Scientist: The target is the endoribonuclease YbeY from Gammaproteobacteria.

Target sequence: MELQYASTETGLPTYEDIYAWIDTTFNVLNRQGPRIPPRETGPHPGPNHRDSDIELTVRIVDEEEIVHLNGRYRGREGPTNVLSFPYRISDLPGVNLLGDIVVCASVVKREAGVQHKELHGHWAHMIVHGTLHLLGFDHLSEAQGAQMESLETVVLAHLGFSDPY

Starting minibinder: MSKKEEEKLVKLFEFIAEEFKELFKYGDLSESERKIIKKFYRKFVRGFIWFFLLNGSDEVFREFLRKYYRQ

Predicted structure:
Amino acid sequence: MELQYASTETGLPTYEDIYAWIDTTFNVLNRQGPRIPPRETGPHPGPNHRDSDIELTVRIVDEEEIVHLNGRYRGREGPTNVLSFPYRISDLPGVNLLGDIVVCASVVKREAGVQHKELHGHWAHMIVHGTLHLLGFDHLSEAQGAQMESLETVVLAHLGFSDPY
Amino acid sequence: MSKKEEEKLVKLFEFIAEEFKELFKYGDLSESERKIIKKFYRKFVRGFIWFFLLNGSDEVFREFLRKYYRQ
Repeated sequence: MELQYASTETGLPTYEDIYAWIDTTFNVLNRQGPRIPPRETGPHPGPNHRDSDIELTVRIVDEEEIVHLNGRYRGREGPTNVLSFPYRISDLPGVNLLGDIVVCASVVKREAGVQHKELHGHWAHMIVHGTLHLLGFDHLSEAQGAQMESLETVVLAHLGFSDPY
Repeated sequence: MSKKEEEKLVKLFEFIAEEFKELFKYGDLSESERKIIKKFYRKFVRGFIWFFLLNGSDEVFREFLRKYYRQ
């Protein structure tokens, strides 16, 4: 995992925090077994071991950058909390780049305040959510959304966080 | 950045990326050497792509999304 701090906000999660949240997401999915989507839609590291070749980037930004990316990538105006950029497989043999997660620190902080959530737990939820997107989960339908929210809740519970929903 | 400068940088990226692939395919590399080279390749590819995601033309941005990111 690579972590890029590109924000002026304080109270940002550490590398160790983010690593633990992502690692727990993989461990929960490995215990769920091969019936977990998205074997058809995304890159899958080997499900039976911790793969040190699994690489992703987390970039923590402020509103200006995420507004720019949201506009160019999604065709949407304004800021968002998380954008996920899942990679296509076209790398060196044995290199598994899952993709990039971009998180807007000011949006996360504002949401935690407005929703009366503990800030650290809201960060964990955003990172878990972005990681599941890189793995091919989505919420385009109610059923897919319910599945994704169920996985997020399980991962957060393993991390000691309350149900975010 | 001008279109001509942008084209030169893309060509440089493609040349370097091909050299990594050749080294990995035909090089007599140990497991530790493969691991180190994979790390450099990852940083090189991501650094280059992110430069263009932030600073490149809309055409290059969309090209890199199609080439390196799934929809």

All structures and binding effects here are computed predictions, not measurements.

The first mutation is I49->M, in the binder's second helix, where isoleucine only grazes the target's Y87. Is that a predicted upgrade or downgrade?

Colleague: An upgrade, and this mutant becomes the reference. M49 rests against the target's Y87 and I89, probably because its longer, unbranched side chain reaches that loop more easily.

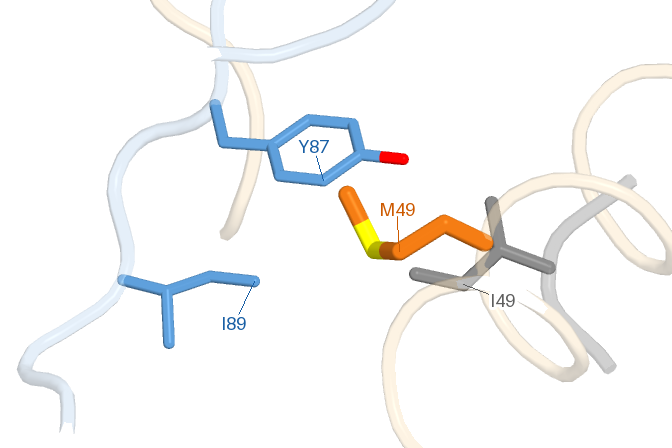
I49->M beside the target's Y87 and I89, with the old side chain gray, the new one orange and target residues blue. In every panel, a dashed line is a polar contact in that particular model; the discussion ignores those that don't recur across predictions.

Scientist: Next door, W50 lies against the target's T57, R59, D100 and V102, hydrogen-bonding to D100. Good or bad for predicted binding: W50->M?

Colleague: Good, so it joins the reference. M50 keeps T57, R59 and D100 but gives up V102 and the hydrogen bond. The contacts don't explain the gain, though a flexible chain may fit these strands more comfortably than a rigid ring.

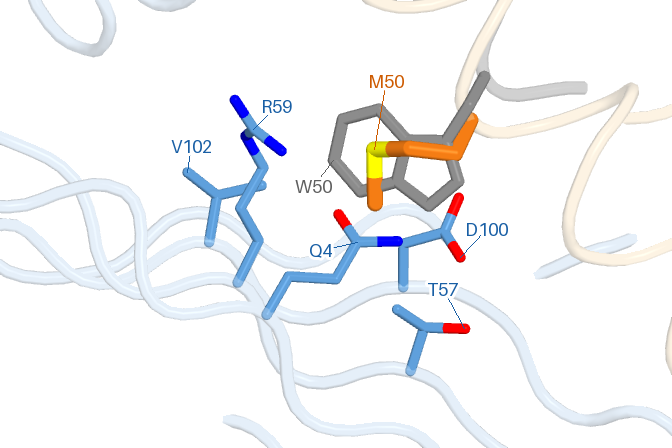
W50->M with the target's T57, R59, D100 and V102.

Scientist: In the same helix, R46 forms a salt bridge with the target's D53 and touches its L97. Should R46->E be avoided?

Colleague: Yes, predicted binding drops. E46 still touches L97 but loses the bridge and sits near the target's E2 and E55, which likely repel it.

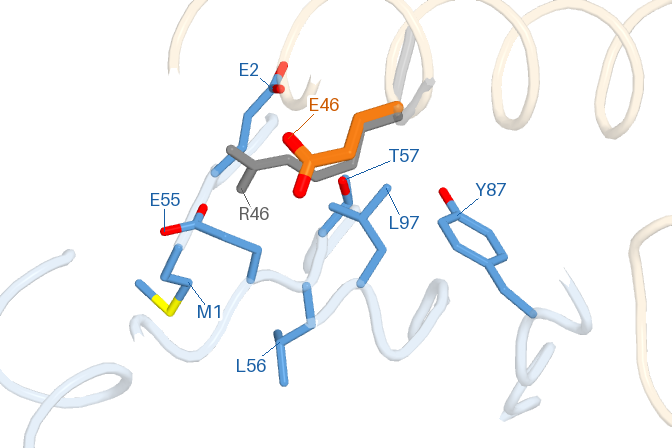
R46->E with the target's E2, E55 and L97.

Scientist: Also in helix 2, Y41 hydrogen-bonds to the target's D91 and covers L92 and V95, while L54 meets the target's R59 and E65. What would you expect from Y41->E + L54->M?

Colleague: Expect much weaker binding. The prediction finds no reliable placement for this mutant, so there are no new contacts to read. A glutamate near the target's D91 could be repelled, but the two mutations can't be separated.

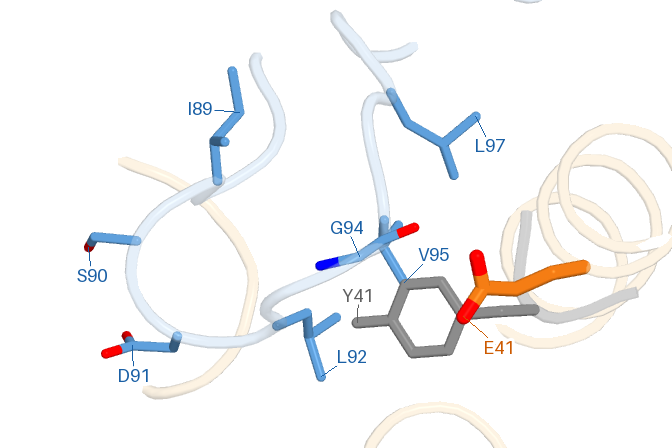
Y41->E with the target's D91, L92 and V95.

Scientist: L53, late in helix 2, leans on the target's Y73 and F85, and its backbone hydrogen-bonds to Y73. Does L53->Y gain or lose predicted affinity?

Colleague: It loses a great deal. Y53 reaches the target's L69, F85, D100 and V102, and its backbone bonds to R72 instead. But the binder's Y41 and Y69 lose their hydrogen bonds to the target's D91 and D100. The ring may be too bulky to fit without disturbing other contacts.

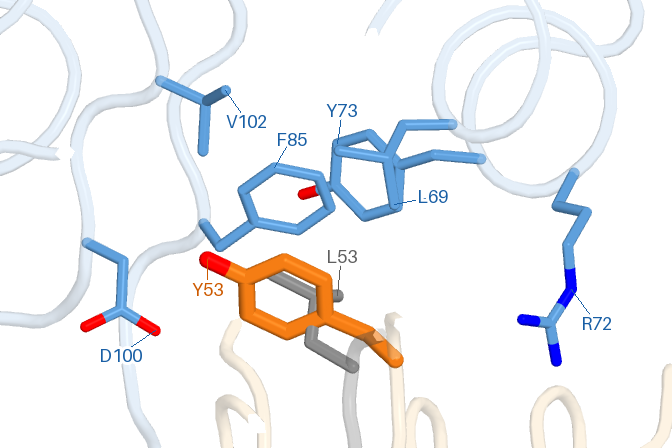
L53->Y with the target's L69, R72, F85, D100 and V102.

Scientist: In helix 3, Y68 contacts the target's I89 and shares a backbone hydrogen bond with its R88. Is Y68->T a modelled upgrade or downgrade?

Colleague: A downgrade. T68 merely brushes the target's P86 and Y87, and both former contacts go. A short, branched side chain may hold this stretch less well against the target's loop.

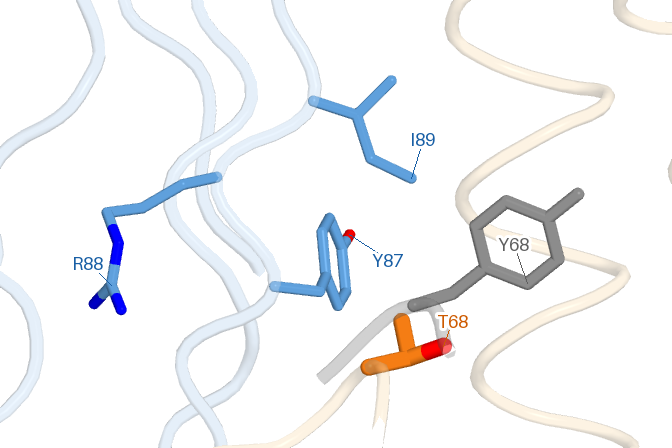
Y68->T with the target's Y87, R88 and I89.

Scientist: M50 rests on the target's T57, R59 and D100, and R62 in helix 3 lies near the target's likewise positive R72. Good or bad: M50->R + R62->K?

Colleague: Bad for predicted binding. R50 only skims the target's Q4 and R59, and K62 makes no lasting contact. Losing the methionine's packing is a plausible cause, though this mutant alone can't establish that.

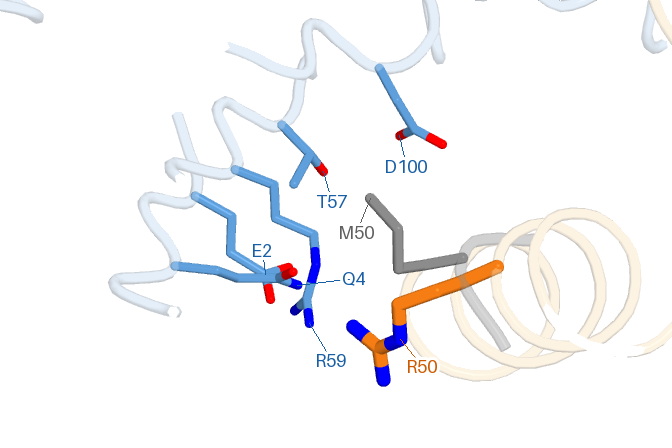
M50->R with the target's Q4, T57, R59 and D100.

Scientist: F20 in helix 1 hardly reaches the target's L92, and R66 in helix 3 hardly reaches its R88. Should F20->Y + R66->Y be avoided?

Colleague: As a pair, yes; computed binding falls. Y20 contacts the target's P93 and V95 and hydrogen-bonds to the P93 backbone, while Y66's backbone bonds to R88. However, the binder's F24 loses the target's L92, and its K21 loses a bond to S90. The new contacts may come at the expense of better ones.

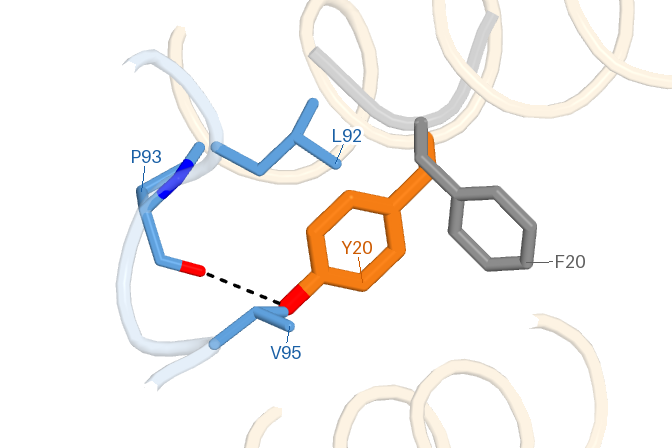
F20->Y with the target's L92, P93 and V95.

Scientist: Back to Y41, which holds the target's D91, L92 and V95. What would you expect from Y41->H?

Colleague: Expect weaker binding. H41 retains only L92. The smaller ring probably can't both cover this loop and reach D91 as tyrosine's hydroxyl does.

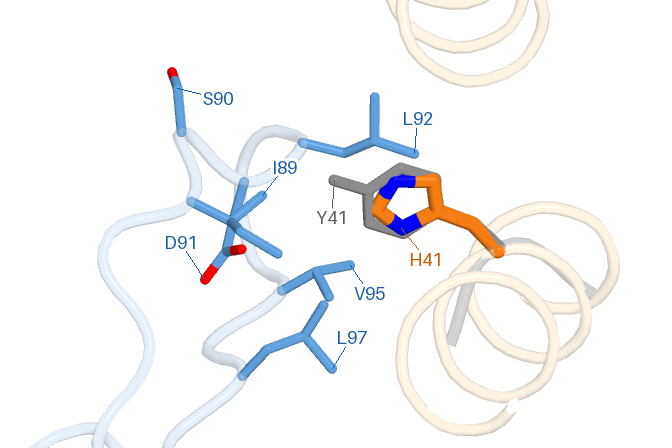
Y41->H with the target's D91, L92 and V95.

Scientist: K67, in helix 3, makes only glancing contact with the target's R88. Does K67->Y gain or lose predicted affinity?

Colleague: It loses heavily. Y67 is just as marginal, so local contacts don't explain it. Farther away, the binder's K21, F24 and Y41 lose interactions with the target's S90, P93 and D91, suggesting an indirect effect.

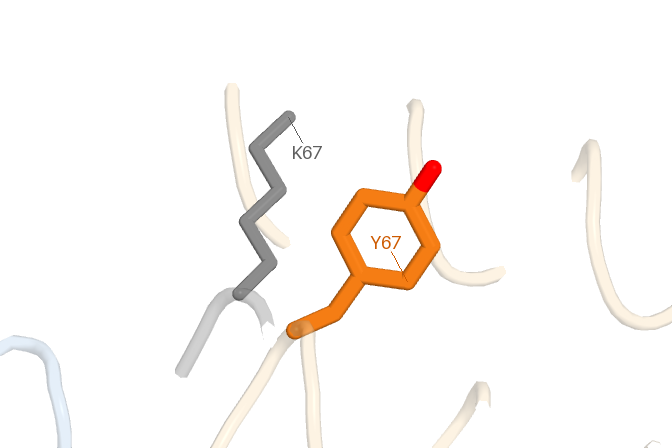
K67->Y, with no target residue near enough to draw.

Scientist: K38 in helix 2 touches the target's V95, and L65 in helix 3 touches its Y73. Is K38->Q + L65->K a predicted upgrade or downgrade?

Colleague: An upgrade, and both enter the reference. Each keeps its packing and adds a hydrogen bond to the target's backbone, Q38 at P93 and K65 at Y73. Long side chains with polar tips can do both jobs, which may explain the gain, though neither mutation can take the credit alone.

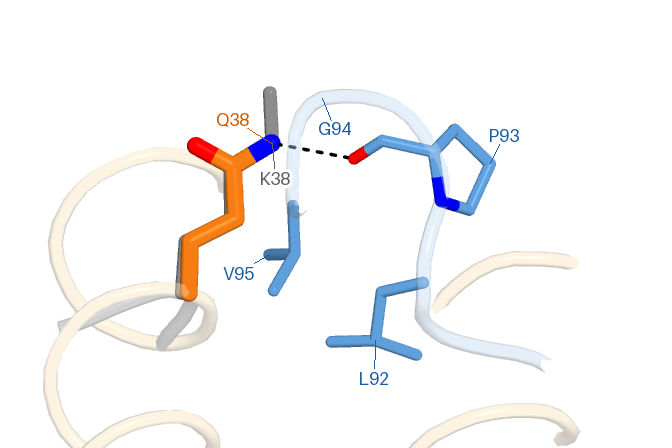
K38->Q with the target's P93, G94 and V95.

Scientist: L53 now contacts the target's L69 and F85, with a backbone bond to R72. L54 lies against the target's R59, E65 and L69. Good or bad: L53->V + L54->K?

Colleague: Neither, by prediction, so the reference stands. V53 preserves leucine's contacts. K54 forms a salt bridge with the target's E65 and a backbone bond to H68, but sits near the positive R59. Attraction and repulsion may cancel.

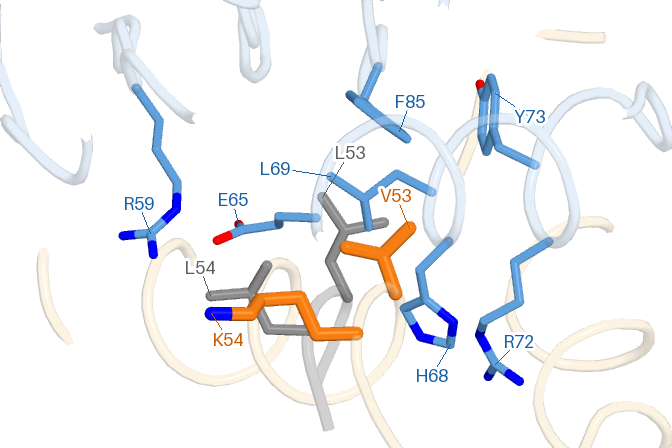
L53->V + L54->K with the target's R59, E65, H68, L69 and F85.

Scientist: In this reference, R46 touches just the target's L97. Should R46->W be avoided?

Colleague: Yes, modelled binding drops sharply. W46 settles against the target's T57, F85, D100 and V102, but the whole binder shifts, and its F20, K21 and F24 lose contacts with the target's S90, L92 and P93. The large ring seems to find room at the cost of helix 1's seating.

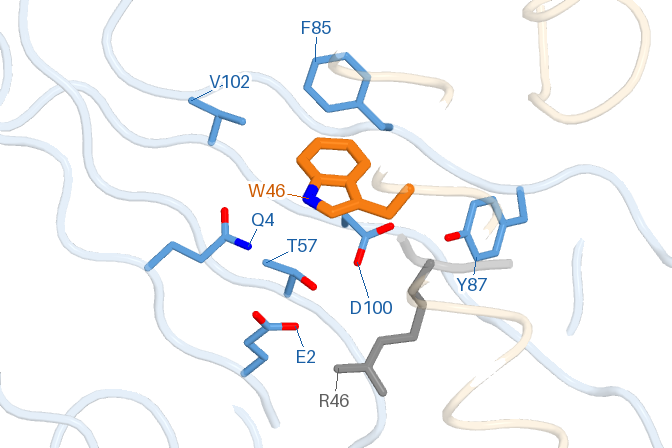
R46->W with the target's T57, F85, D100 and V102.

Scientist: R62 now has no persistent contact with the target. What would you expect from R62->K alone?

Colleague: Expect roughly unchanged binding, so it isn't kept. K62 makes no lasting contact either. That points toward M50->R as the trouble in the earlier pair, although the reference has changed since.

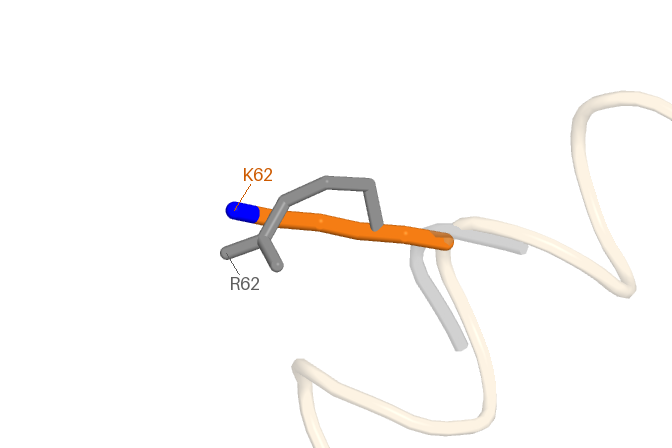
R62->K, with no target residue near enough to draw.

Scientist: F20 now rests on the target's L92. Does F20->I gain or lose predicted affinity?

Colleague: Neither, and phenylalanine stays. I20 also rests on L92, so that contact apparently needs no aromatic ring.

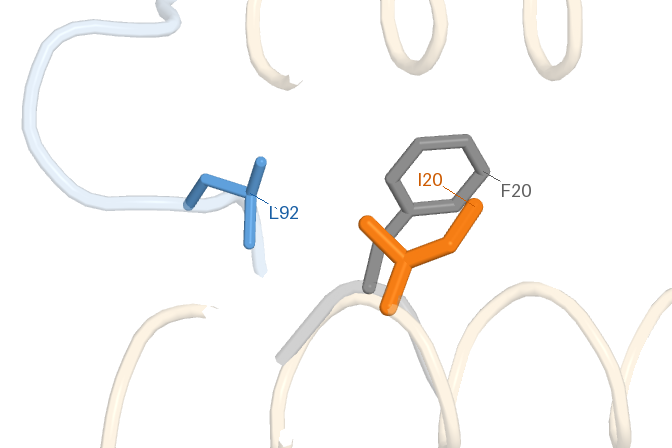
F20->I with the target's L92.

Scientist: R70, in the binder's tail, touches the target's P86, bonds with it backbone to backbone, and hydrogen-bonds to the target's H133 backbone. Is R70->I a computed upgrade or downgrade?

Colleague: A sideways move, leaving the reference unchanged. I70 keeps the P86 interactions and trades the H133 bond for packing on the target's R39, Y87 and R88, apparently an even exchange.

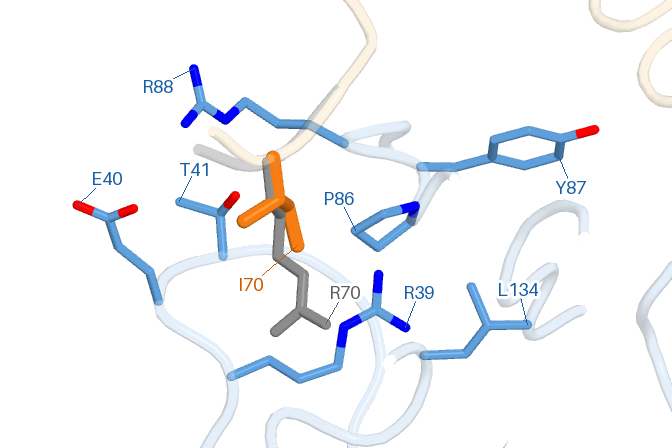
R70->I with the target's R39, P86, Y87 and R88.

Scientist: F52 in helix 2 grazes the target's R72, and Y68 has its backbone bond with the target's R88. Good or bad: F52->A + Y68->F?

Colleague: Bad for predicted binding. F68 keeps that bond and adds the target's I89, while A52 scarcely meets the target's Y73. The binder's L53 also loses the target's L69. Removing F52's ring might loosen the binder's own packing, but either mutation could be responsible.

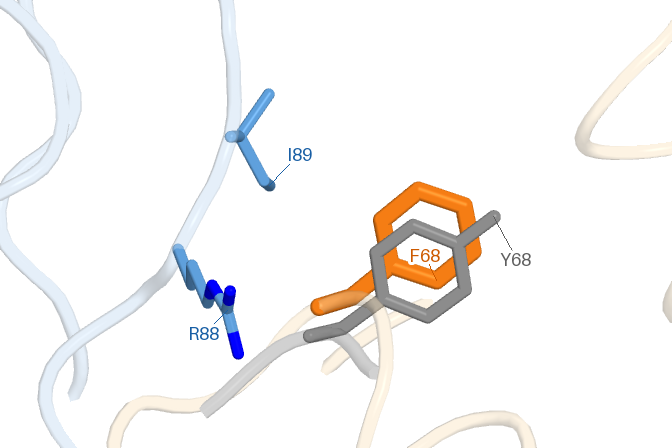
Y68->F with the target's R88 and I89.

Scientist: L53 still sits on the target's L69 and F85 and bonds to R72. Should L53->P be avoided?

Colleague: Yes, predicted binding drops. P53 keeps the backbone bond but loses the packing, and the binder's L54 loses the target's R59. Proline likely has too little reach and may distort the helix end.

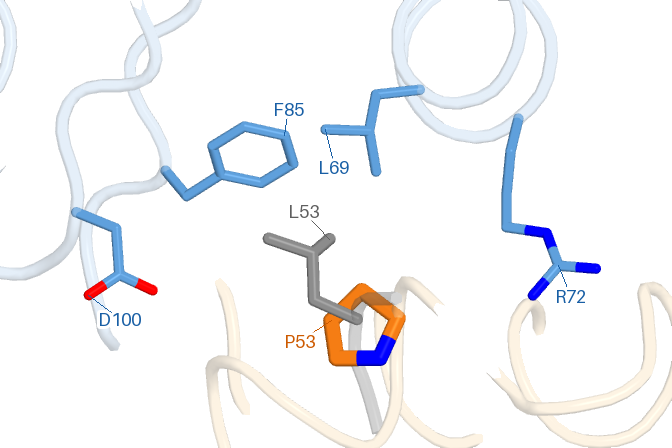
L53->P with the target's L69, R72 and F85.

Scientist: Which design comes out best overall?

Colleague: The one carrying K38->Q + I49->M + W50->M + L65->K. It is predicted to bind far better than the start, with a confidently modelled interface.

Final sequence: MSKKEEEKLVKLFEFIAEEFKELFKYGDLSESERKIIQKFYRKFVRGFMMFFLLNGSDEVFREFKRKYYRQ

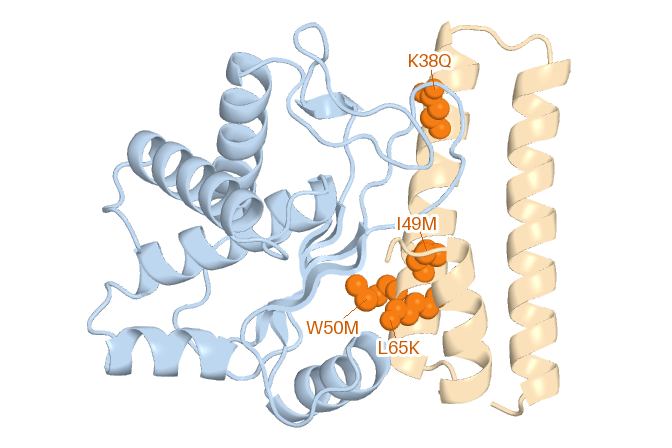
The final complex, with the target pale blue, the binder pale orange and the changed side chains as orange spheres.

Scientist: What does this target want from a binder?

Colleague: The predictions favor hydrophobic cover for the target's L92, P93 and V95, supplied by the binder's F24, Y41 and F20, where isoleucine also serves. Tyrosine at 41 adds a hydrogen bond to the target's D91. In the middle, they favor flexible methionines at binder positions 49 and 50, and a moderate aliphatic side chain at 53 against the target's L69 and F85. Binder positions 38 and 65, as a pair, suit long polar side chains that reach the target's backbone.

The best model also keeps salt bridges from the binder's R42 and D58 to the target's E55 and R72, and backbone bonds from its Y68 and R70 to the target's R88 and P86. Binder positions 62 and 70 tolerate the swaps tried singly.

The predictions disfavor glutamate or tryptophan at binder position 46, tyrosine or proline at 53, histidine at 41, tyrosine at 67, threonine at 68 and probably arginine at 50. Above all, they warn against a bulky ring that gains local contacts while unseating the rest of the binder.